# Antibody variants against a meningococcal FK506-binding protein

A tryptophan, accompanied by tyrosines and a phenylalanine, marks the binding site on the target, the FK506-binding protein of Neisseria meningitidis serogroup C. The binder is an antibody Fv with a heavy chain (HC) and a light chain (LC).

Target sequence: MGSLIIEDLQESFGKEAVKGKEITVHYTGWLEDGTKFDSSLDRRQPLTITLGVGQVIKGWDEGFGGMKEGGKRKLTIPSEMGYGAHGAGGVIPPHATLIFEVELLKVYE

Starting binder: VH: EVQLVQSGAEVKKPGSSVKVSCKASGGTYRDYAISWVRQAPGQGLEWMGGINMAGGTANYAQKFQGRVTITADESTSTAYMELSSLRSEDTAVYYCARSDPIIIGLLDSWGQGTLVTVSS VL: NFMLTQPHSVSESPGKTVTISCTRSSGNIGDNGVYWYQQRPGSAPTTVIYRRSGDSSGVPDRFSGSIDSSSNSASLTISGLKTEDEADYYCQSLDTSLNVHVFGGGTKLTVL

All structures and binding changes here are computer predictions, not laboratory measurements. Binder residues carry HC or LC and are numbered sequentially along each chain; unprefixed residues are the target's. Each variant is made from, and compared with, the parent sequence, the best design so far.

## LC Gly33 to Ala

LC Gly33, in CDR-L1, forms a backbone hydrogen bond with Gly54. With alanine here, is predicted binding tightened or loosened?

Result: Probably loosened, so the parent sequence stays. Alanine rests against Gln55, but the hydrogen bond goes, as does LC Ile67's contact with Val53. Even a methyl group may hold the backbones apart.

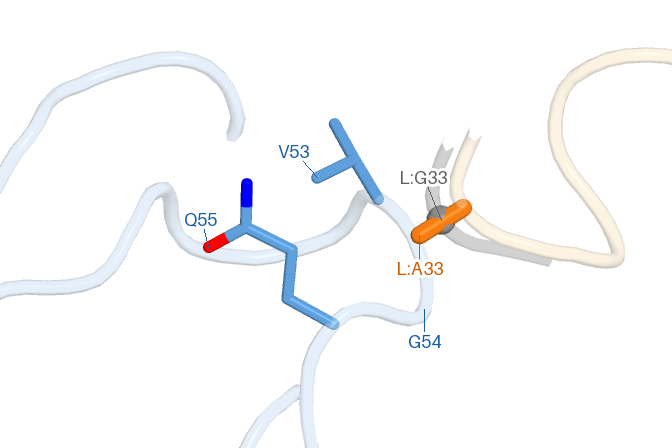
LC Gly33 to Ala beside Val53, Gly54 and Gln55, with the old residue gray, the new orange and the target's blue. The close-ups each come from a single predicted structure, whose polar contacts are dashed; the text goes by what most predictions agree on, which may be fewer bonds.

## HC Pro101 to Met, HC Ile102 to Pro, LC Arg52 to Asn

In CDR-H3, HC Pro101's backbone hydrogen-bonds to Tyr83, and HC Ile102 lies against Tyr27 and Leu47. LC Arg52's backbone bonds to Thr48. Does computed binding rise after these swaps?

Result: No, it falls, and they are dropped. Methionine trades the hydrogen bond for packing against Phe37, Asp38, Tyr83 and Ile92. Proline adds Trp60, and asparagine bonds to Gln45. Lost backbone bonds or a stiffened loop may outweigh the gains.

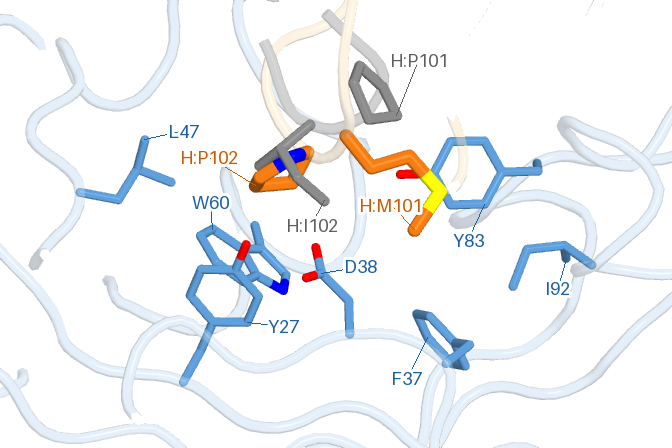
HC Pro101 to Met and HC Ile102 to Pro among Tyr27, Phe37, Trp60 and Tyr83.

## HC Gly55 to Leu, LC Arg51 to Ser, LC Thr96 to His

LC Arg51, in CDR-L2, forms a salt bridge with Glu22, while HC Gly55 grazes Gly90 and LC Thr96 grazes His86. Is modelled binding preserved, improved or reduced following these swaps?

Result: Reduced, so none is kept. Serine and histidine find no lasting partner, and leucine only brushes Gly89 and Gly90. Losing the arginine's contact may contribute, though no swap is tested alone.

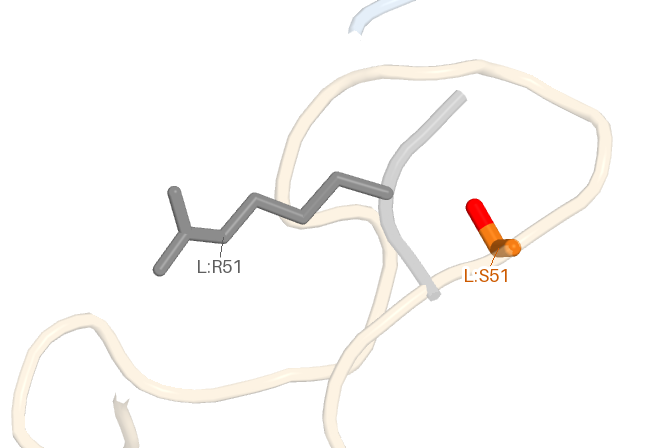
LC Arg51 to Ser, with the old binder overlaid on the new pose and no target residue near enough to draw.

## HC Ile102 to Pro, LC Gly33 to Tyr, LC Thr96 to His

HC Ile102 contacts Tyr27 and Leu47, LC Gly33 bonds to Gly54, and LC Thr96 skims His86. With these swaps, is predicted binding tightened or loosened?

Result: Loosened, by the look of it, and the parent sequence stands. Proline again reaches Trp60, and histidine stays peripheral. Tyrosine touches Val53 and hydrogen-bonds to Gln55, but the Gly54 bond and LC Tyr35's contact with Gln55 disappear. Crowding in CDR-L1 is one plausible cause.

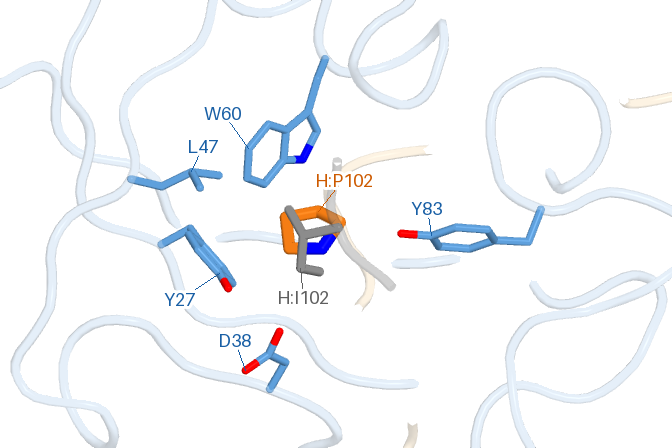
HC Ile102 to Pro near Tyr27, Leu47 and Trp60.

## HC Thr28 to Tyr, LC Gly33 to Phe, LC Asn99 to Thr

HC Thr28 brushes Arg43, LC Gly33 bonds to Gly54, and LC Asn99 leans on His86. Is binding expected to rise after these swaps?

Result: No, it falls, and they are discarded. The binder shifts on the target. Tyrosine meets Lys36, Asp38 and Asp42, threonine loses His86, and phenylalanine covers Val53 and Gln55 without the backbone bond. Bulk at LC position 33 is again a suspect.

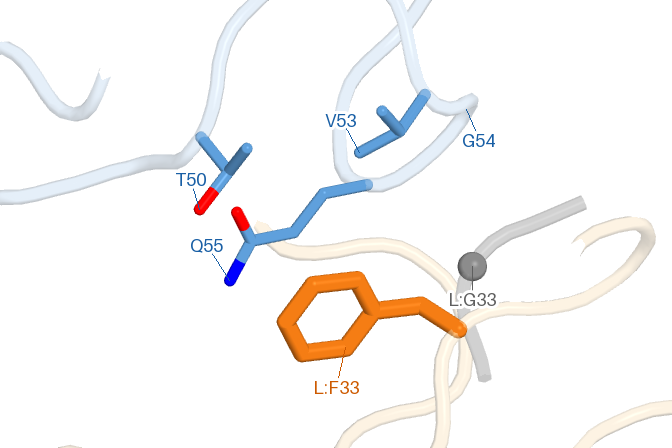
LC Gly33 to Phe beside Val53, Gly54 and Gln55.

## HC Ala54 to Ser

HC Ala54, in CDR-H2, just reaches Gly90. Is computed binding preserved, improved or reduced following the swap to serine?

Result: Roughly preserved, so the parent sequence remains. A hydrogen bond to Gly90 appears, but it joins the two backbones, so the new hydroxyl seems to add little.

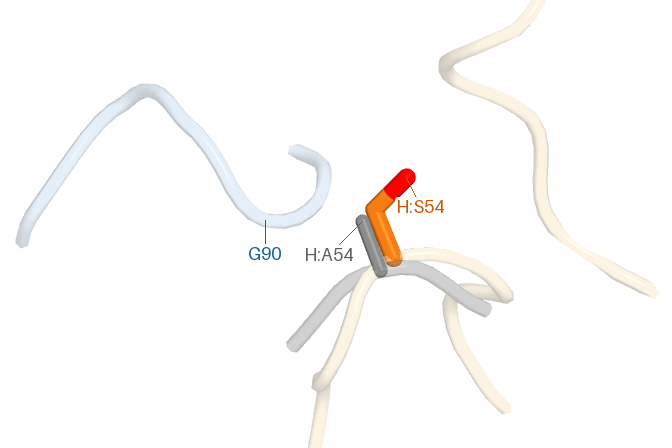
HC Ala54 to Ser next to Gly90.

## HC Ile102 to Ser, HC Ile104 to Phe, LC Asp31 to Gln

HC Ile102 contacts Tyr27 and Leu47. HC Ile104 nestles against Val56 and Ile57 and pairs its backbone with Gln55's, while LC Asp31 grazes Gly54. With these swaps, is predicted binding tightened or loosened?

Result: Greatly loosened, and none is retained. The binder's placement is too uncertain to read contacts from. Removing one hydrophobic side chain while enlarging another may spoil the fit of CDR-H3.

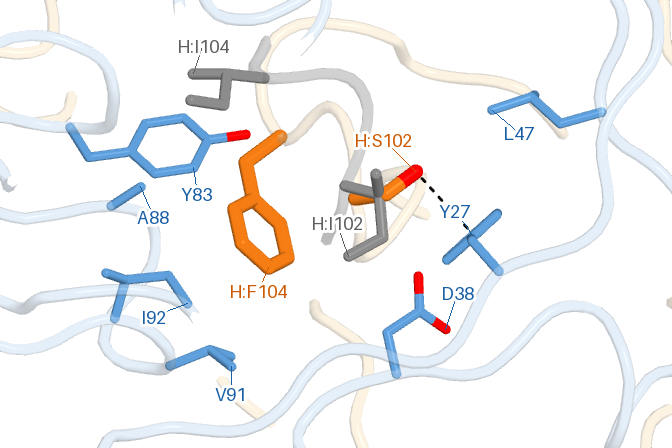
HC Ile102 to Ser and HC Ile104 to Phe near Tyr27, Leu47 and Tyr83, with the old binder overlaid on the new pose.

## HC Ile102 to Ser

HC Ile102 offers a branched hydrocarbon to Tyr27 and Leu47, both on target strands. Does modelled binding rise after this swap alone?

Result: No, it falls, so isoleucine stays. Serine hydrogen-bonds to Tyr27 and still touches Leu47, but the binder shifts and HC Asn52 leaves Gly89. A polar bond apparently cannot replace nonpolar bulk here.

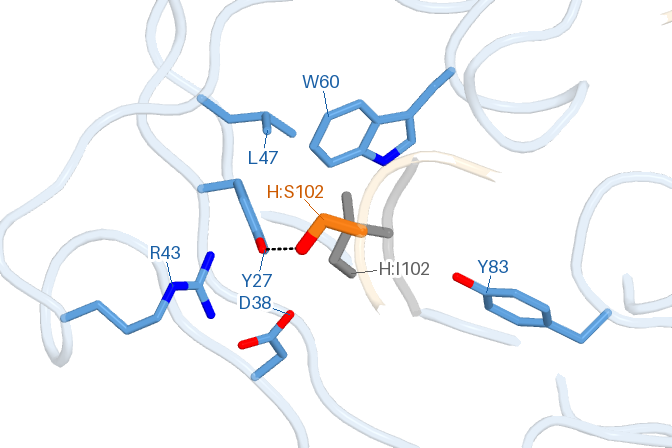
HC Ile102 to Ser among Tyr27, Leu47, Trp60 and Tyr83.

## HC Asn52 to Glu, HC Ala54 to Ile, LC Gly30 to Asp

HC Asn52 rests on Gly89, HC Ala54 skims Gly90, and LC Gly30 shares a backbone hydrogen bond with Gly54. Is predicted binding preserved, improved or reduced following these swaps?

Result: Improved, and all three enter the parent sequence. Aspartate keeps the backbone bond and adds a salt bridge to Lys19, while glutamate and isoleucine only brush Gly89 and Gly90. The charge pair is a plausible reason, but the credit belongs to the group.

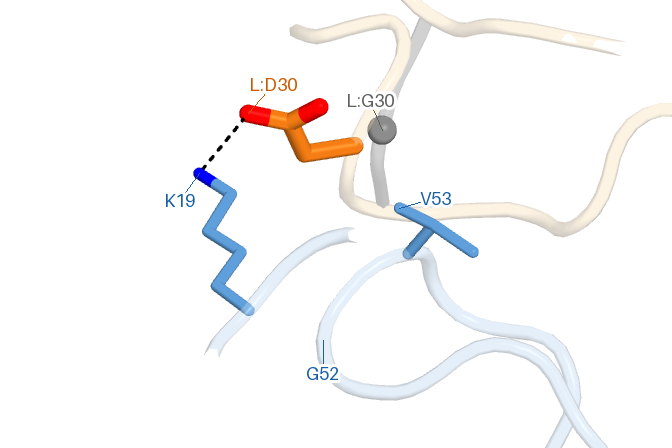
LC Gly30 to Asp with Lys19, Gly52 and Val53.

## HC Ile104 to Ser

HC Ile104 bonds to Gln55's backbone and lies along Gln55, Val56 and Ile57. With serine here, is computed binding tightened or loosened?

Result: Loosened, it appears, and the swap is dropped. The backbone bond survives but the packing vanishes, suggesting that this target loop also needs a hydrophobic partner.

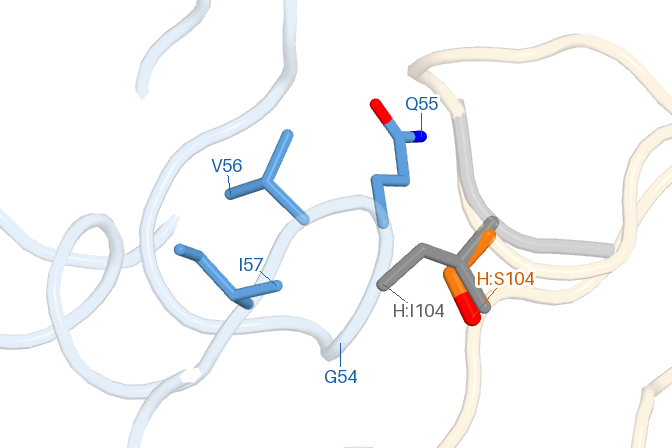
HC Ile104 to Ser beside Gln55, Val56 and Ile57.

## LC Arg51 to Phe

LC Arg51 pairs with Glu22 and lies against Thr48 and Tyr108. Does predicted binding rise after the swap to phenylalanine?

Result: No, it stays about flat, and arginine remains. The ring settles against Leu47 and Thr48. Its packing may offset the lost salt bridge, something the earlier serine could not offer.

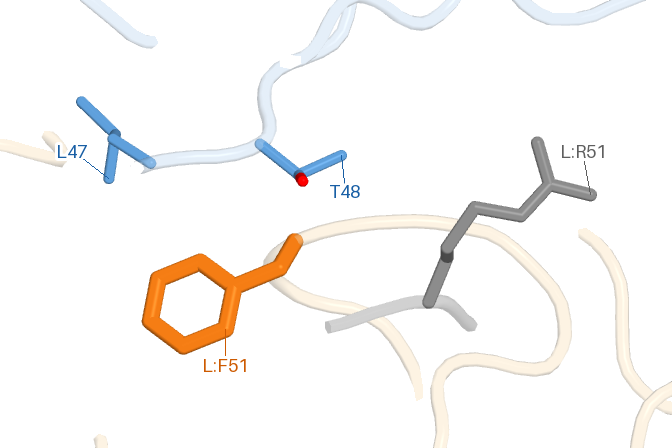
LC Arg51 to Phe near Leu47 and Thr48, with the old binder overlaid on the new pose.

## HC Pro101 to Ile

In the current parent sequence, HC Pro101 only grazes Tyr83. Is modelled binding preserved, improved or reduced following the swap to isoleucine?

Result: Improved, and the swap is carried forward. Isoleucine touches Ala88, and its backbone hydrogen-bonds to Tyr83. Removing proline's ring may let the loop settle better. The earlier methionine lacks this bond, though its companion swaps cloud the comparison.

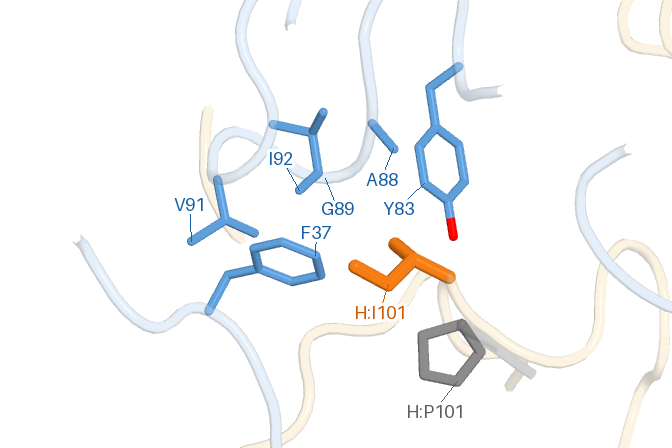
HC Pro101 to Ile among Phe37, Tyr83, Ala88 and Ile92.

## LC Gly33 to Ser

LC Gly33 now makes backbone hydrogen bonds with both Val53 and Gly54. With serine here, is predicted binding tightened or loosened?

Result: Loosened, by the look of it, so glycine stays. Serine bonds to the backbone of Val53, Gly54 and Gln55, but the backbone-to-backbone pairing goes, and LC Asp30 loses its bonds to Lys19 and Gly54. A side chain here seems to unseat CDR-L1.

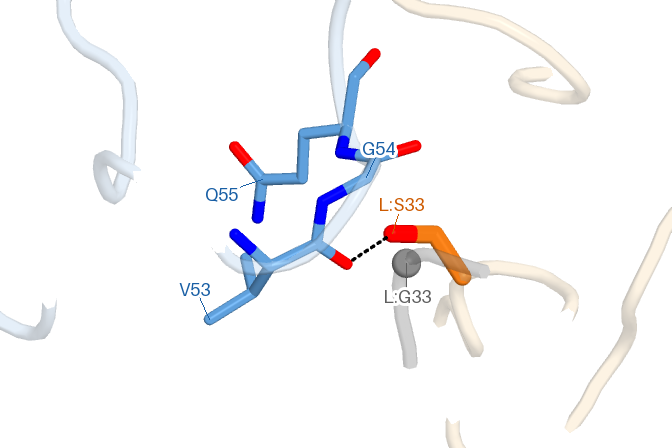
LC Gly33 to Ser beside Val53, Gly54 and Gln55.

## HC Tyr29 to His, LC Arg52 to Asn, LC Ser53 to Tyr

HC Tyr29 currently has no stable partner, LC Arg52 skims Thr48, and LC Ser53 touches Gln45. Does computed binding rise after these swaps?

Result: No, it stays about level, and none is adopted. Tyrosine reaches Thr24, Pro46, Leu105 and Lys106, while histidine and asparagine make no lasting contact. The contacts do not explain why the extra packing brings no gain.

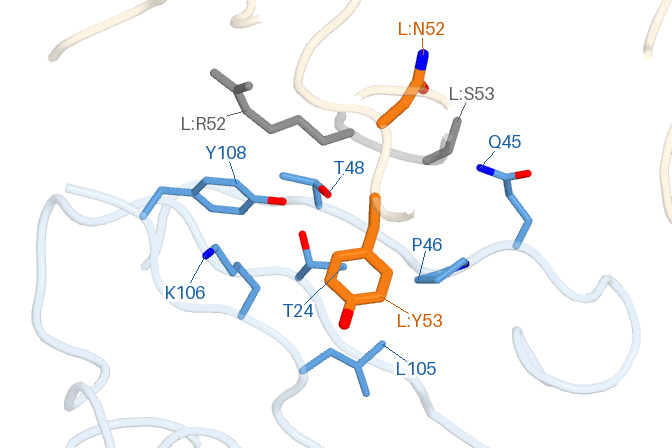
LC Arg52 to Asn and LC Ser53 to Tyr near Thr24, Gln45, Pro46, Leu105 and Lys106.

## HC Asp31 to Leu

HC Asp31, in CDR-H1, lies against Gly89 and Val91. Is predicted binding preserved, improved or reduced following the swap to leucine?

Result: Improved, and leucine joins the parent sequence. It holds no consistent contact itself, but HC Tyr32 bonds to Phe37's backbone, HC Ile102 regains Leu47, and HC Ile103 meets Ile49. The benefit may be indirect, or may come from removing a charge beside a nonpolar loop.

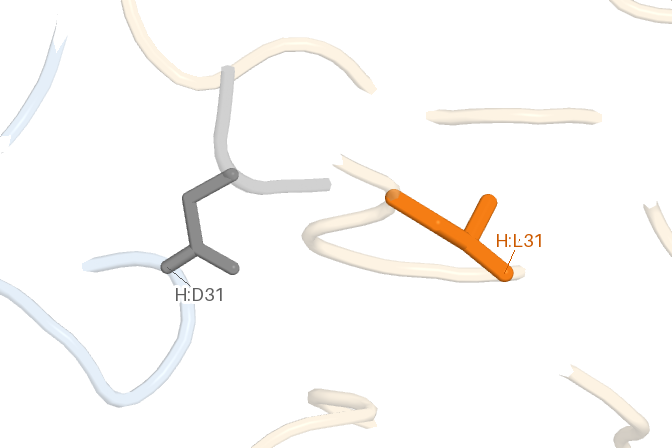
HC Asp31 to Leu, with the old binder overlaid on the new pose and no target residue near enough to draw.

## HC Ile104 to Leu

HC Ile104 bonds to Gln55's backbone and contacts Val56, Ile57 and Tyr83. With leucine here, is modelled binding tightened or loosened?

Result: Tightened, by the look of it, and the swap is kept. Leucine retains the bond and fits against Gln55, Val56 and Ile57. HC Ile101 now packs against Tyr83 and HC Leu31 against Val91, though HC Tyr32 loses contacts. Branching farther from the backbone may suit this surface better.

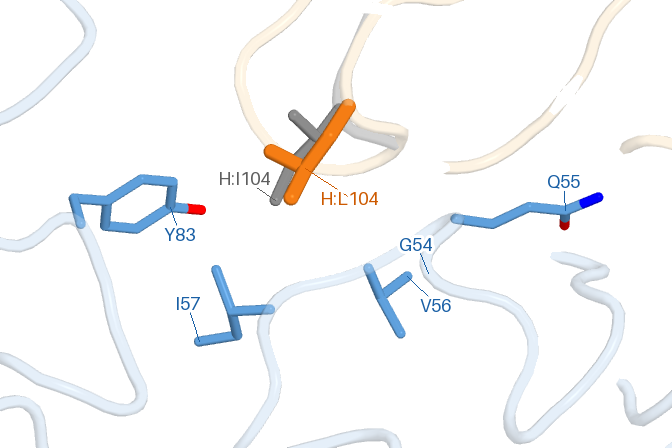
HC Ile104 to Leu beside Gln55, Val56, Ile57 and Tyr83.

## The resulting design

The best design overall combines HC Asp31 to Leu, HC Asn52 to Glu, HC Ala54 to Ile, HC Pro101 to Ile, HC Ile104 to Leu and LC Gly30 to Asp. It is predicted to bind far better than the start, with a confidently modelled interface.

Final binder: VH: EVQLVQSGAEVKKPGSSVKVSCKASGGTYRLYAISWVRQAPGQGLEWMGGIEMIGGTANYAQKFQGRVTITADESTSTAYMELSSLRSEDTAVYYCARSDIIILGLLDSWGQGTLVTVSS VL: NFMLTQPHSVSESPGKTVTISCTRSSGNIDDNGVYWYQQRPGSAPTTVIYRRSGDSSGVPDRFSGSIDSSSNSASLTISGLKTEDEADYYCQSLDTSLNVHVFGGGTKLTVL

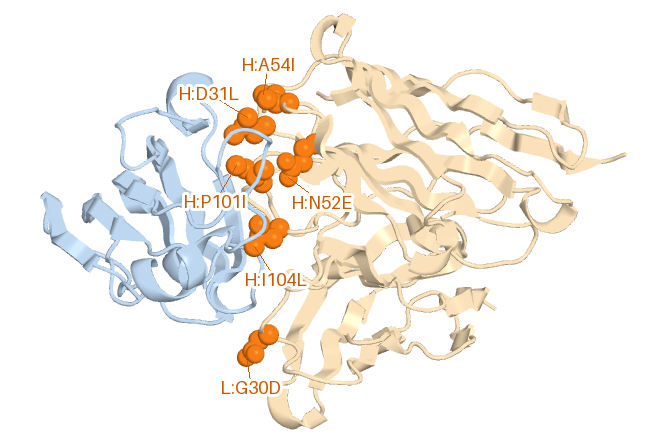
The whole final complex, with the target pale blue, the binder pale orange and the changed side chains as orange spheres.

## What this target wants from a binder

The predictions favor an aliphatic CDR-H3: isoleucine at HC 101 against Phe37, Tyr83 and Ala88, at HC 102 against Tyr27 and Trp60, and at HC 103 against Leu47, with leucine at HC 104 against Val56 and Ile57. Backbone hydrogen bonds to Tyr83 and Gln55 accompany this packing.

They also favor glycine at LC 33, pairing with the backbone of Val53 and Gly54, and leucine over aspartate at HC 31. LC Asp30, HC Glu52 and HC Ile54 are supported only as a set. LC 51 accepts either arginine or phenylalanine.

The predictions argue against serine at HC 102 or HC 104, and against adding a side chain at LC 33. Proline at HC 102 and phenylalanine at HC 104 deserve caution, though both appear only in combinations. Extra contacts alone do not guarantee better predicted binding, especially when they displace backbone hydrogen bonds.